Recognition of a strand edge on a Pedobacter CYTH domain-containing protein

An exposed strand edge poses a particular chemical problem. Its backbone offers hydrogen bonds to almost any extended chain, so specificity must come from side chains that suit the surrounding surface. Here the edge belonged to a CYTH domain-containing protein from Pedobacter, and its partner was a 72-residue minibinder. All structures and binding effects described here were computed, and none is an experimental finding.

Target sequence: MGFAQKKKQAIVLPPPLFPATGLDYAVLEKRMACIYRNKYSPADRLKFFPFNQNRTVMLISFEPPDLRAEIIYTDTTKAPINTPVEEEVYHTLLEKKQKLDLTRIKEKKILSALEVDKLTDVLYNFGYTSTKSYKGLLIAESEGYMCYEPRNAIVFLDENGLVAEYMEICFECYNRKESSEKMKTGQFCNEKYDLIRKYFYTAGIKYGTNKDVH

Starting binder sequence: MTLEEIAKEVNKRLAEALKGKPPEERDKIIQEVVQKAKEEFKDKEVSVMRDERGNVKFIIIADEGAILNQLN

A model of the two together, with the target as the first chain:
């Protein structure tokens, strides 16, 4: 079934002889294979931003963001207006050009060159690697899971120990927040999140990563 | 607009519309965003694929007829 509103004489789609099925999902899943591809050498992977910036790479875990209500005073022109209004505010600890708030970090691991090599292999050689493009058809990853309670991140530190870039990850939600659009790690599938989760766990970052130990 | 630009715009609208909304409102909001995108990008087929939790997993933008020709 076509999802687009019909243009006038577009008689491209005869009525199906059978009820709609899961065929679209099954065909789509086959075409959107999420697999390991040995596409990029170790040297090639280090040419991608931000790995090409010679940053210290650190894995961290932290308590989920505090969604506690903040008291916000609204417009003072209304009487009696200084009644506080509670609003949920997400407070990330990850700000570019700032030091990490060490009081919120539970676990941290600075990666060796060998560990970075393995991380870049997962990032650049596994997944959809790029949105597979068909003539006249684009399938793009959504950025909008309703669940986002991150407990982990990959942090890139400059020579002064300030956050240069980051990838904040909610492994449970299969979602992430990257510090910049320049981070081109390909599309993520659930399996890629699971591989990165296991990588964190094996590296000693156990909080947020111990779903089902493999 | 290219297919990629349309997908980015639809992604942005979905993220903004769904922020802070309860799960029971999800279907209606997604339908409204997709319908408005269909009205705006009339020469394209605009749709979404959702996961088992009701979240949008993929945004699908196609030239008219392309989905049938490639998925059937």
């Amino acid at each position: 079934m076509g999802f687009a509103q019909k243009k006038k004489q577009a008689i491209v789609l005869p009525p199906p002889l059978f009820p709609a099925t899961g065929l679209d999902y099954a065909v789509l899943e086959k075409r959107m294979a999420c697999i390991y591809r040995n596409k990029y050498s170790p040297a090639d992977r280090l040419k991608f931003f931000p790995f090409n910036q010679n940053r210290t790479v650190m894995l961290i875990s932290f308590e989920p963001p505090d969604l506690r209500a903040e008291i916000i005073y609204t417009d003072t022109t209304k009487a009696p207006i200084n009644t506080p209004v509670e609003e949920e505010v997400y407070h990330t600890l990850l700000e570019k050009k700032q030091k990490l708030d060490l009081t919120r970090i539970k676990e941290k691991k600075i990666l060796s060159a060998l560990e970075v090599d393995k991380l870049t292999d997962v990032l650049y050689n596994f997944g959809y690697t790029s949105t597979k493009s068909y003539k006249g058809l684009l399938i793009a990853e959504s950025e909008g899971y309703m669940c986002y309670e991150p407990r982990n991140a990959i942090v890139f530190l400059d020579e002064n120990g300030l956050v240069a870039e980051y990838m904040e990850i909610c492994f449970e939600c299969y979602n992430r927040k990257e510090s910049s659009e320049k981070m081109k790690t390909g599309q993520f599938c659930n399996e890629k999140y699971d591989l990165i989760r296991k990588y964190f766990y094996t590296a000693g970052i156990k909080y947020g990563t111990n779903k089902d130990v493999h | 607009m290219t297919l990629e630009e349309i997908a980015k715009e639809v992604n942005k609208r979905l993220a903004e519309a769904l922020k802070g909304k309860p799960p029971e409102e999800r279907d209606k909001i997604i339908q409204e965003v997709v319908q408005k995108a269909k009205e705006e990008f009339k020469d394209k087929e605009v749709s979404v694929m959702r996961d088992e939790r009701g979240n949008v997993k993929f945004i699908i933008i196609a030239d008219e007829g392309a989905i049938l020709n490639q998925l059937n």

Initially, the binder's second strand paired with the target backbone from Gly136 to Ser142. Its first helix lay against the same segment, while Met49 in its first strand met target Tyr25 and Leu28. Each trial made several replacements in the running best, beginning with this binder.

Trial 1, Leu3→Lys/Asn11→Glu/Asn69→Glu, was predicted to be tolerated, and the starting design stayed the running best. In the first helix, Lys3 lost contact with target Leu137. Glu11 exchanged a hydrogen bond to the target's Glu141 backbone for one to Ser142, but brought its charge near target Glu143. Glu69, in a loop, found no steady partner. Gains and losses may have cancelled as the pose shifted.

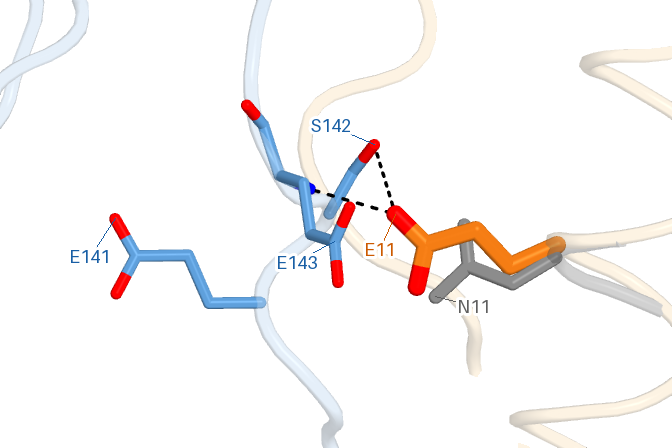
Asn11→Glu beside target Glu141, Ser142 and Glu143, with the old binder laid onto the new pose, the old side chain gray, the new one orange and target residues blue. Only one of the repeated predictions is pictured each time, with dashes for its possible hydrogen bonds; a bond that most other predictions lack is treated as absent in the text.

Trial 2, Asp51→Asn/Phe58→Asn/Asn69→Glu, was predicted to improve binding and became the running best. In the second strand, Asn58 gave up target Tyr128, kept Met32 and Ile139, and added a hydrogen bond to the Ala140 backbone. With the pose shifted, Glu69 formed a salt bridge with target Lys132 and contacted Tyr134, while binder Asn51 grazed target Cys173 and Tyr174. The new polar pairings plausibly helped, although their contributions could not be separated.

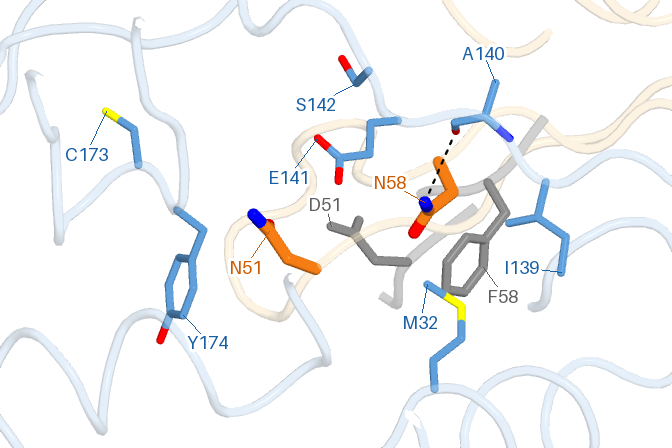
Phe58→Asn and Asp51→Asn, with target Met32, Ile139, Ala140, Cys173 and Tyr174.

In trial 3, Asn58→Asp/Asp63→Glu made the design far less likely to bind, by the model. No reliable complex emerged. Both positions belonged to the pairing strand, where Asp63 had bonded through its backbone to target Gly136. Aspartate lacks the donor group of asparagine, so position 58 may have lost its bond to target Ala140 while placing a charge beside nonpolar Ile139.

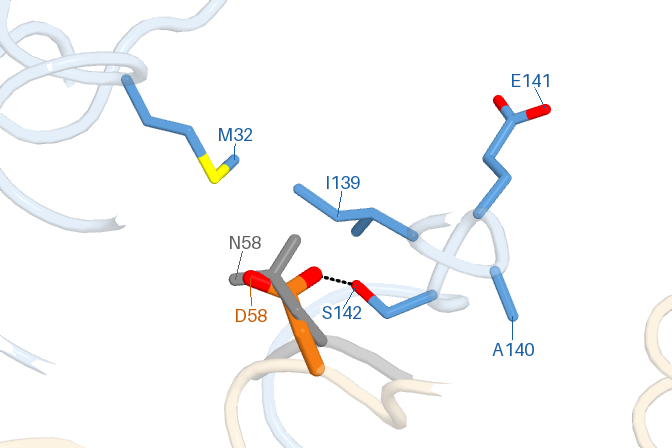
Asn58→Asp among target Met32, Ile139 and Ala140.

Predicted affinity was higher with Leu18→Met/Ile61→Val in trial 4, and both replacements were carried forward. Met18, in the first helix, reached target Tyr145 as well as Met146, and Val61 preserved the backbone pairing with target Leu138. The pose shifted, bringing binder Leu14 against target Tyr145 and the second helix against target Leu17. Flexible methionine and smaller valine may together have eased this repacking.

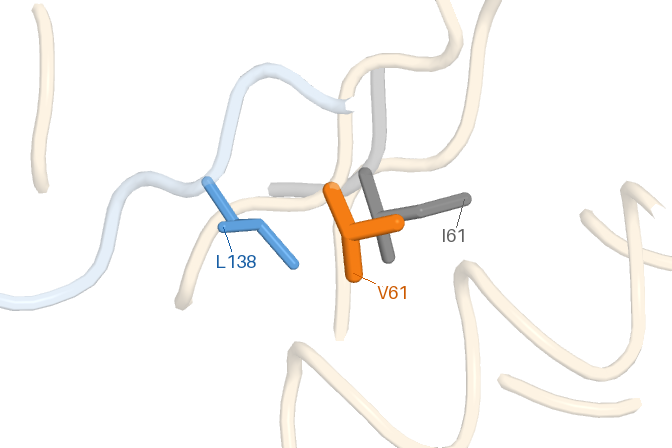
Ile61→Val beside target Leu138.

Trial 5, Glu4→Phe/Met49→His/Glu52→Phe, scored about level with the running best and was not retained. Phe4 lay against target Leu138 as glutamate had. His49 kept target Tyr25 and Leu28 but lost Glu29 and Met32, while the binder's loop residue Phe52 met target Tyr174. The new aromatic contact may have offset the reduced coverage of the target helix.

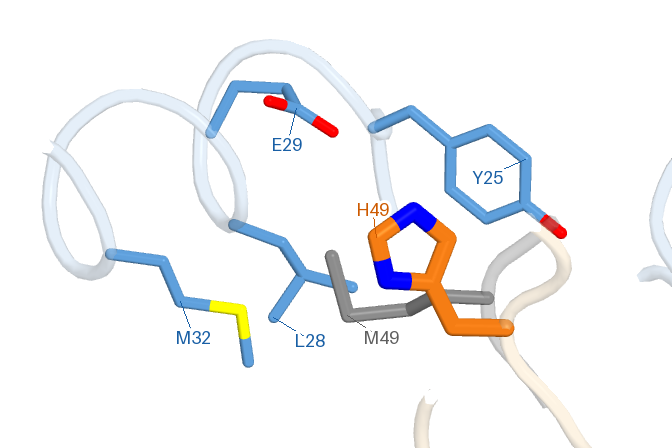
Met49→His facing target Tyr25, Leu28, Glu29 and Met32.

Met18→Gln/Glu52→Leu/Val56→Leu, in trial 6, was predicted to impair binding. Gln18 lost target Tyr145, and Leu52 had no lasting contact. Just before the pairing strand, Leu56 lost valine's packing with target Tyr145 and its backbone hydrogen bond to Ser142. Binder Asn11 and Leu14 also left that tyrosine, suggesting that a whole cluster around the ring had loosened.

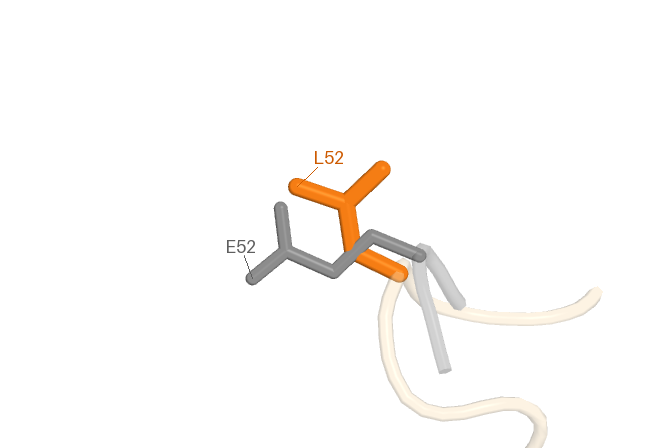
Glu52→Leu, with the old binder laid onto the new pose and no target residue near enough to draw.

Trial 7, Met18→Tyr/Asn58→Leu, scored below the running best. Tyr18 retained target Tyr145 and Met146. Leu58 touched target Met32 and Ile139, but its hydrocarbon side chain could not bond to the Ala140 backbone, a limitation shared by the original phenylalanine. That may have mattered, although the pose also moved and binder Asn11 and Leu14 lost target Tyr145.

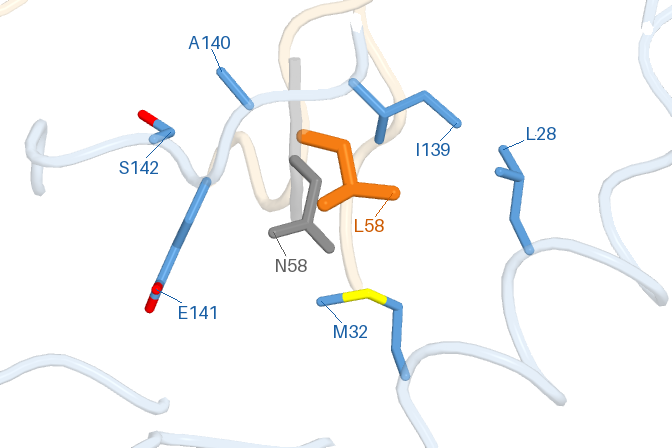
Asn58→Leu with target Leu28, Met32, Ile139 and Ala140.

With Arg26→Phe/Arg50→Leu in trial 8, predicted affinity was lower. In the second helix, Phe26 lost arginine's marginal contact with target Met146. In the first strand, Leu50 kept target Leu17 and traded Pro14 for Pro15. Binder Asp27 and Gln31 meanwhile lost their contacts with target Leu17, so the added hydrophobic surface apparently bought little useful packing.

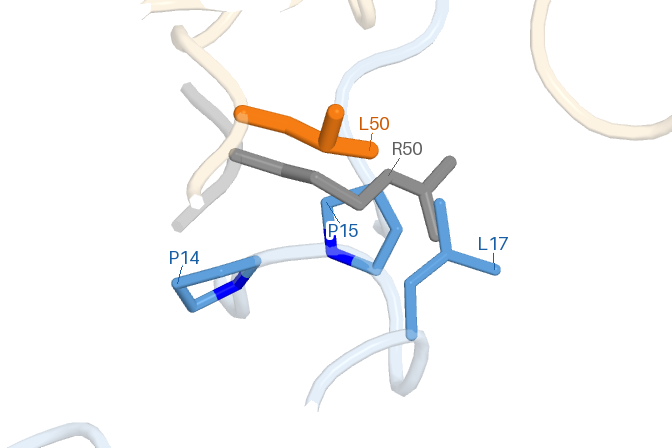
Arg50→Leu near target Pro14, Pro15 and Leu17.

Trial 9, Leu14→Lys/Gly54→Tyr, was predicted to be severely damaging. The binder could not be placed with confidence. Leu14 had rested against target Tyr145, and the loop residue Gly54 had just reached target Pro14. A charge at a packing position, or a bulky ring where the loop may have needed glycine's flexibility, could account for the result.

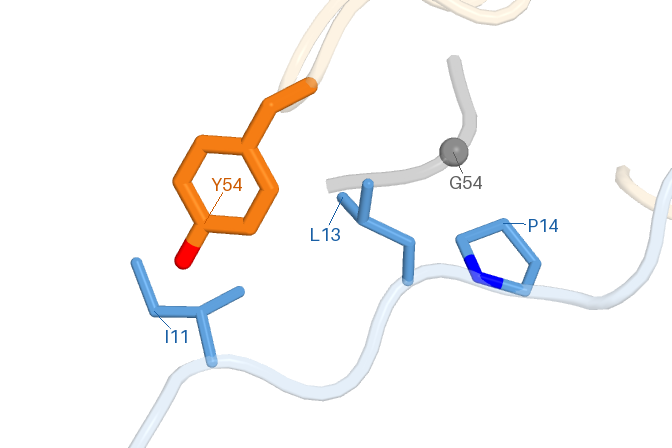
Gly54→Tyr laid onto the earlier design's pose, with target Ile11, Leu13 and Pro14.

In trial 10, Ser47→Asn/Lys57→Tyr/Val61→Tyr scored far below the running best, leaving the binding geometry unresolved. Ser47 had hydrogen-bonded to target Tyr25, and Lys57 had formed a salt bridge with target Glu29. Positions 57 and 61 also supplied backbone pairing, so large rings there may have crowded the strand in addition to removing the lysine's charge.

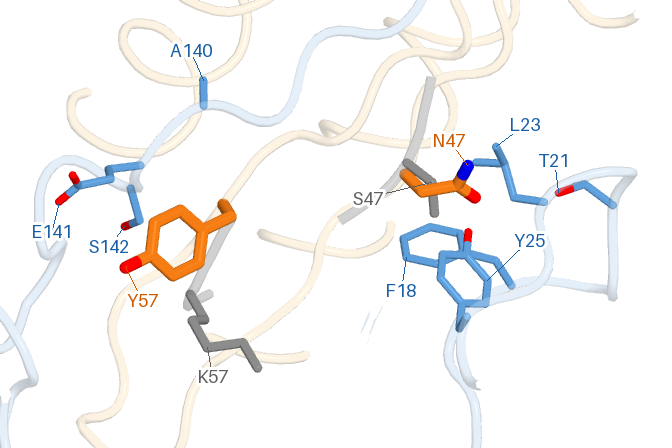
Lys57→Tyr and Ser47→Asn laid onto the earlier design's pose, with target Tyr25, Ala140, Glu141 and Ser142.

Leu3→Ile/Met18→His/Lys38→Val left predicted affinity essentially unchanged in trial 11, and the running best stood. Ile3 covered target Gly136, Leu137 and Leu138 just as leucine had. His18 kept only target Met146, and Val38 in the second helix met target Pro19 instead of Phe18. That helix also lost contacts with target Leu17, which suggested that they were dispensable here.

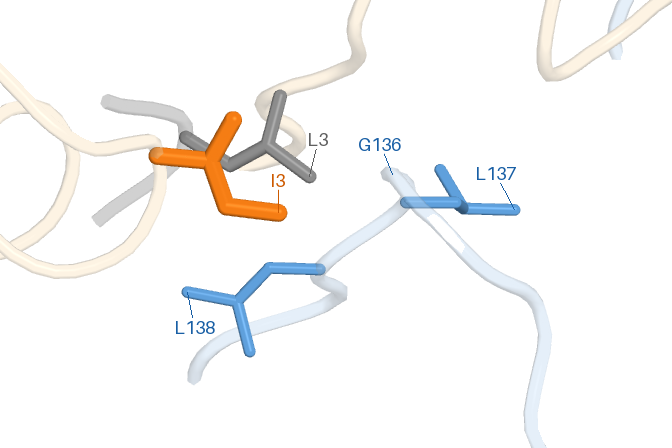
Leu3→Ile against target Gly136, Leu137 and Leu138.

Trial 12, Leu14→Val/Glu52→Trp/Ala62→Ser, was predicted to impair binding greatly. Yet Val14 still touched target Tyr145, Ser62 still touched target Leu137, and Trp52 gained target Tyr174. Binder Ile30, Gln31 and Arg50 lost target Leu17, but similar losses had been tolerated in trial 11. The contacts did not explain so large a decline.

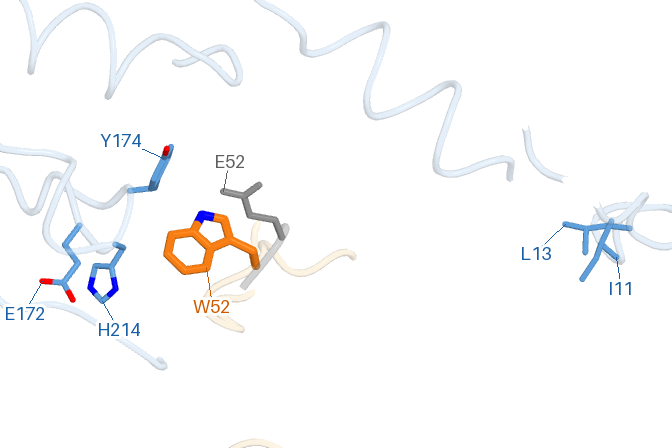
Glu52→Trp with target Ile11, Leu13, Glu172, Tyr174 and His214.

After Met18→Leu/Arg26→His/Gln70→Asp in trial 13, the design was less likely to bind, by the model. Leu18 kept methionine's partners, and His26 lay against target Met146. Near the binder's end, Asp70 lost glutamine's packing with target Tyr134 and Lys135 and its bond to the Lys135 backbone, only brushing Val27 in a shifted pose. The shorter carboxylate may have been a poor substitute for the amide.

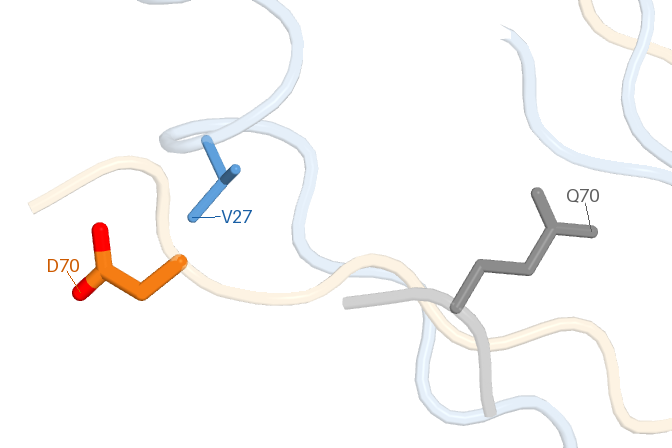
Gln70→Asp near target Val27, with the old binder laid onto the new pose.

Trial 14, Asn11→Glu/Pro23→Lys/Arg53→Tyr, was predicted to be strongly advantageous and became the running best. In a shifted pose, Glu11 hydrogen-bonded to target Ser142 and the backbone of Glu143, Gly144 and Tyr145, an arrangement suited to a carboxylate accepting from backbone amides. Lys23, in the second helix, formed a salt bridge with target Glu172, and the loop residue Tyr53 lay against target Glu172 and Tyr174. Glu11 had brought no net gain in trial 1, so its value probably depended on the accompanying replacements and pose.

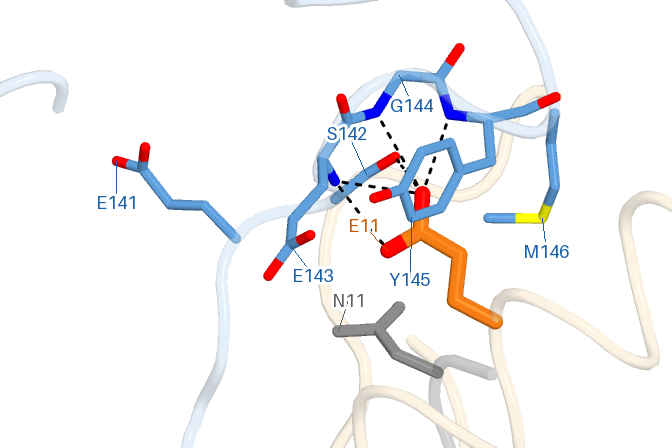
Asn11→Glu beside the target segment from Glu141 to Met146.

Predicted affinity was much lower for Lys23→Glu/Glu52→Tyr/Ile59→Tyr in trial 15, and no dependable arrangement was found. Reversing the charge at position 23 presumably turned attraction to target Glu172 into repulsion. Glu52 had by then acquired a hydrogen bond to target Tyr174 and a salt bridge with Lys211, and tyrosine could not supply that charge. Tyr59 also added bulk to the strand opposite target Ala140.

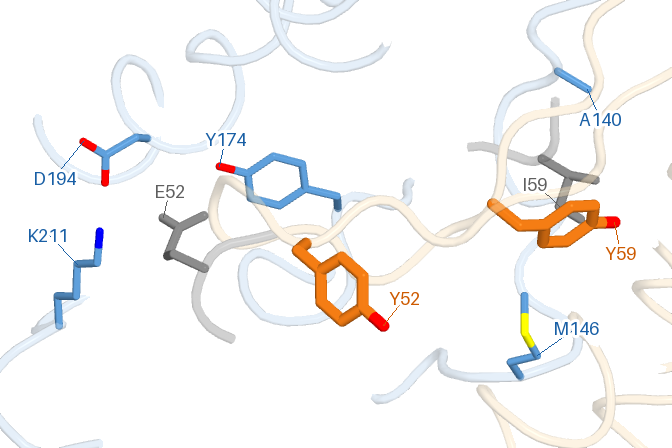
Glu52→Tyr and Ile59→Tyr laid onto the earlier design's pose, with target Ala140, Tyr174, Asp194 and Lys211.

Trial 16, Glu11→Thr/Ile60→Pro/Ala66→Ser, was predicted to be highly damaging and yielded no trustworthy complex. Threonine was probably too short to reproduce glutamate's bonds to the target loop. Ile60 had contacted target Tyr25, and proline, which lacks a backbone amide hydrogen, may have distorted the strand. Ala66 had only skimmed target Lys135 and Gly136.

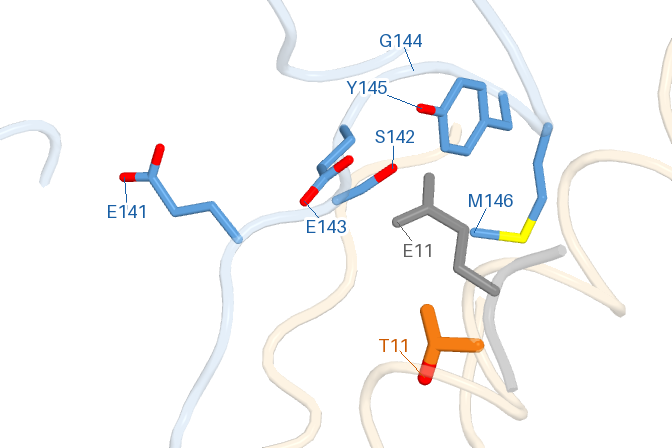
Glu11→Thr laid onto the earlier design's pose, with target Glu141 through Met146.

Glu11→Tyr/Lys23→Arg/Glu64→Ser scored far below the running best in trial 17. Tyr11 touched target Ser142 and Met146 but made none of glutamate's hydrogen bonds. Arg23, although still positive, lost the salt bridge with target Glu172. Position 64 had no steady partner before or after, so the lost polar interactions offered the likeliest explanation.

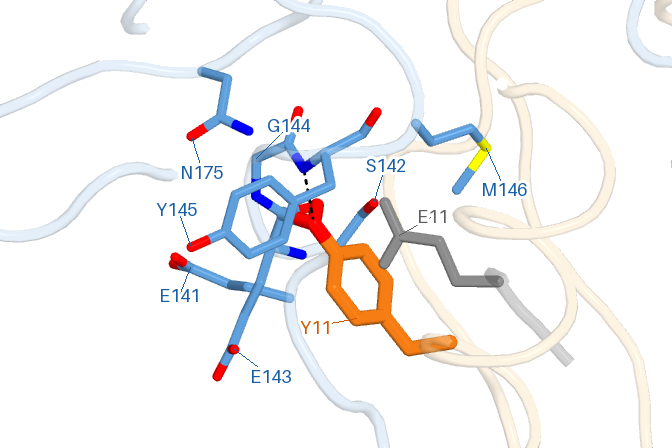
Glu11→Tyr with target Glu141 through Met146 and Asn175.

In trial 18, Leu14→Lys/Glu45→Asp was predicted to impair binding sharply. Lys14 exchanged packing against target Met146 for a hydrogen bond to the Glu143 backbone, and Asp45 in the first strand met target Thr21 instead of Phe18. The pose shifted, and binder Glu11 lost its bonds to target Gly144 and Tyr145. Lysine may have disturbed that network, consistent with trial 9, although neither trial isolated it.

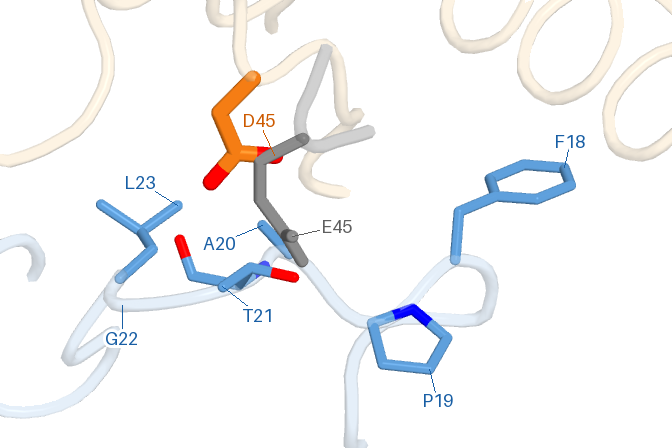
Glu45→Asp near the target stretch from Phe18 to Leu23, including Thr21.

The best design overall came from trial 14. It carried Asn11→Glu/Leu18→Met/Pro23→Lys/Asp51→Asn/Arg53→Tyr/Phe58→Asn/Ile61→Val/Asn69→Glu. Its predicted affinity was far higher than that of the starting binder, and its interface was modelled with confidence.

Final binder sequence: MTLEEIAKEVEKRLAEAMKGKPKEERDKIIQEVVQKAKEEFKDKEVSVMRNEYGNVKNIIVADEGAILEQLN

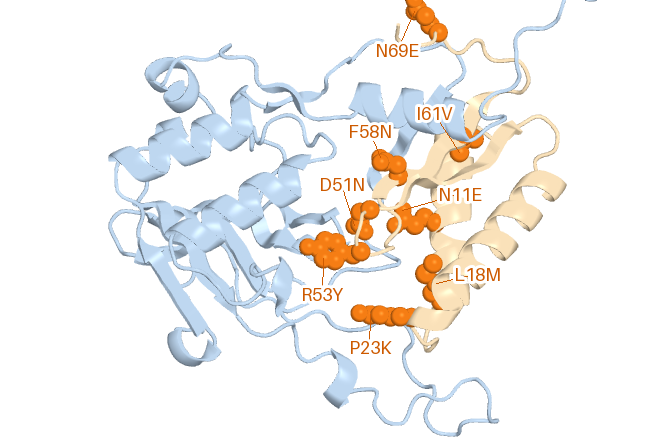
The whole final complex, with the target pale blue, the binder pale orange and side chains that differ from the start as orange spheres.

The predictions favored a binder whose residues 57, 59, 61 and 63 paired through their backbones with target Ser142, Ala140, Leu138 and Gly136, with a neutral amide at position 58 bonding to the same edge. In the first helix they favored a carboxylate at position 11 facing target Ser142 to Tyr145, supported by nonpolar Leu14 and Met18 against target Met146. Position 18 allowed some variation, and either leucine or isoleucine at position 3 covered target Gly136 to Leu138.

Around that core, the favored design matched charges, setting binder Lys23, Glu52 and Glu69 against target Glu172, Lys211 and Lys132, respectively. Binder Asn51 and Tyr53 engaged target Glu172 and Tyr174, while binder Ser47, Met49 and Ile60 covered the target helix bearing Tyr25. Because replacements always came in groups, the individual preferences remained inferences. Within that limit, the predictions argued against proline or added bulky rings in the pairing strand, lysine at position 14, an acidic or hydrophobic residue at position 58, and giving up the polar interactions at positions 11, 23 and 52 once they had formed.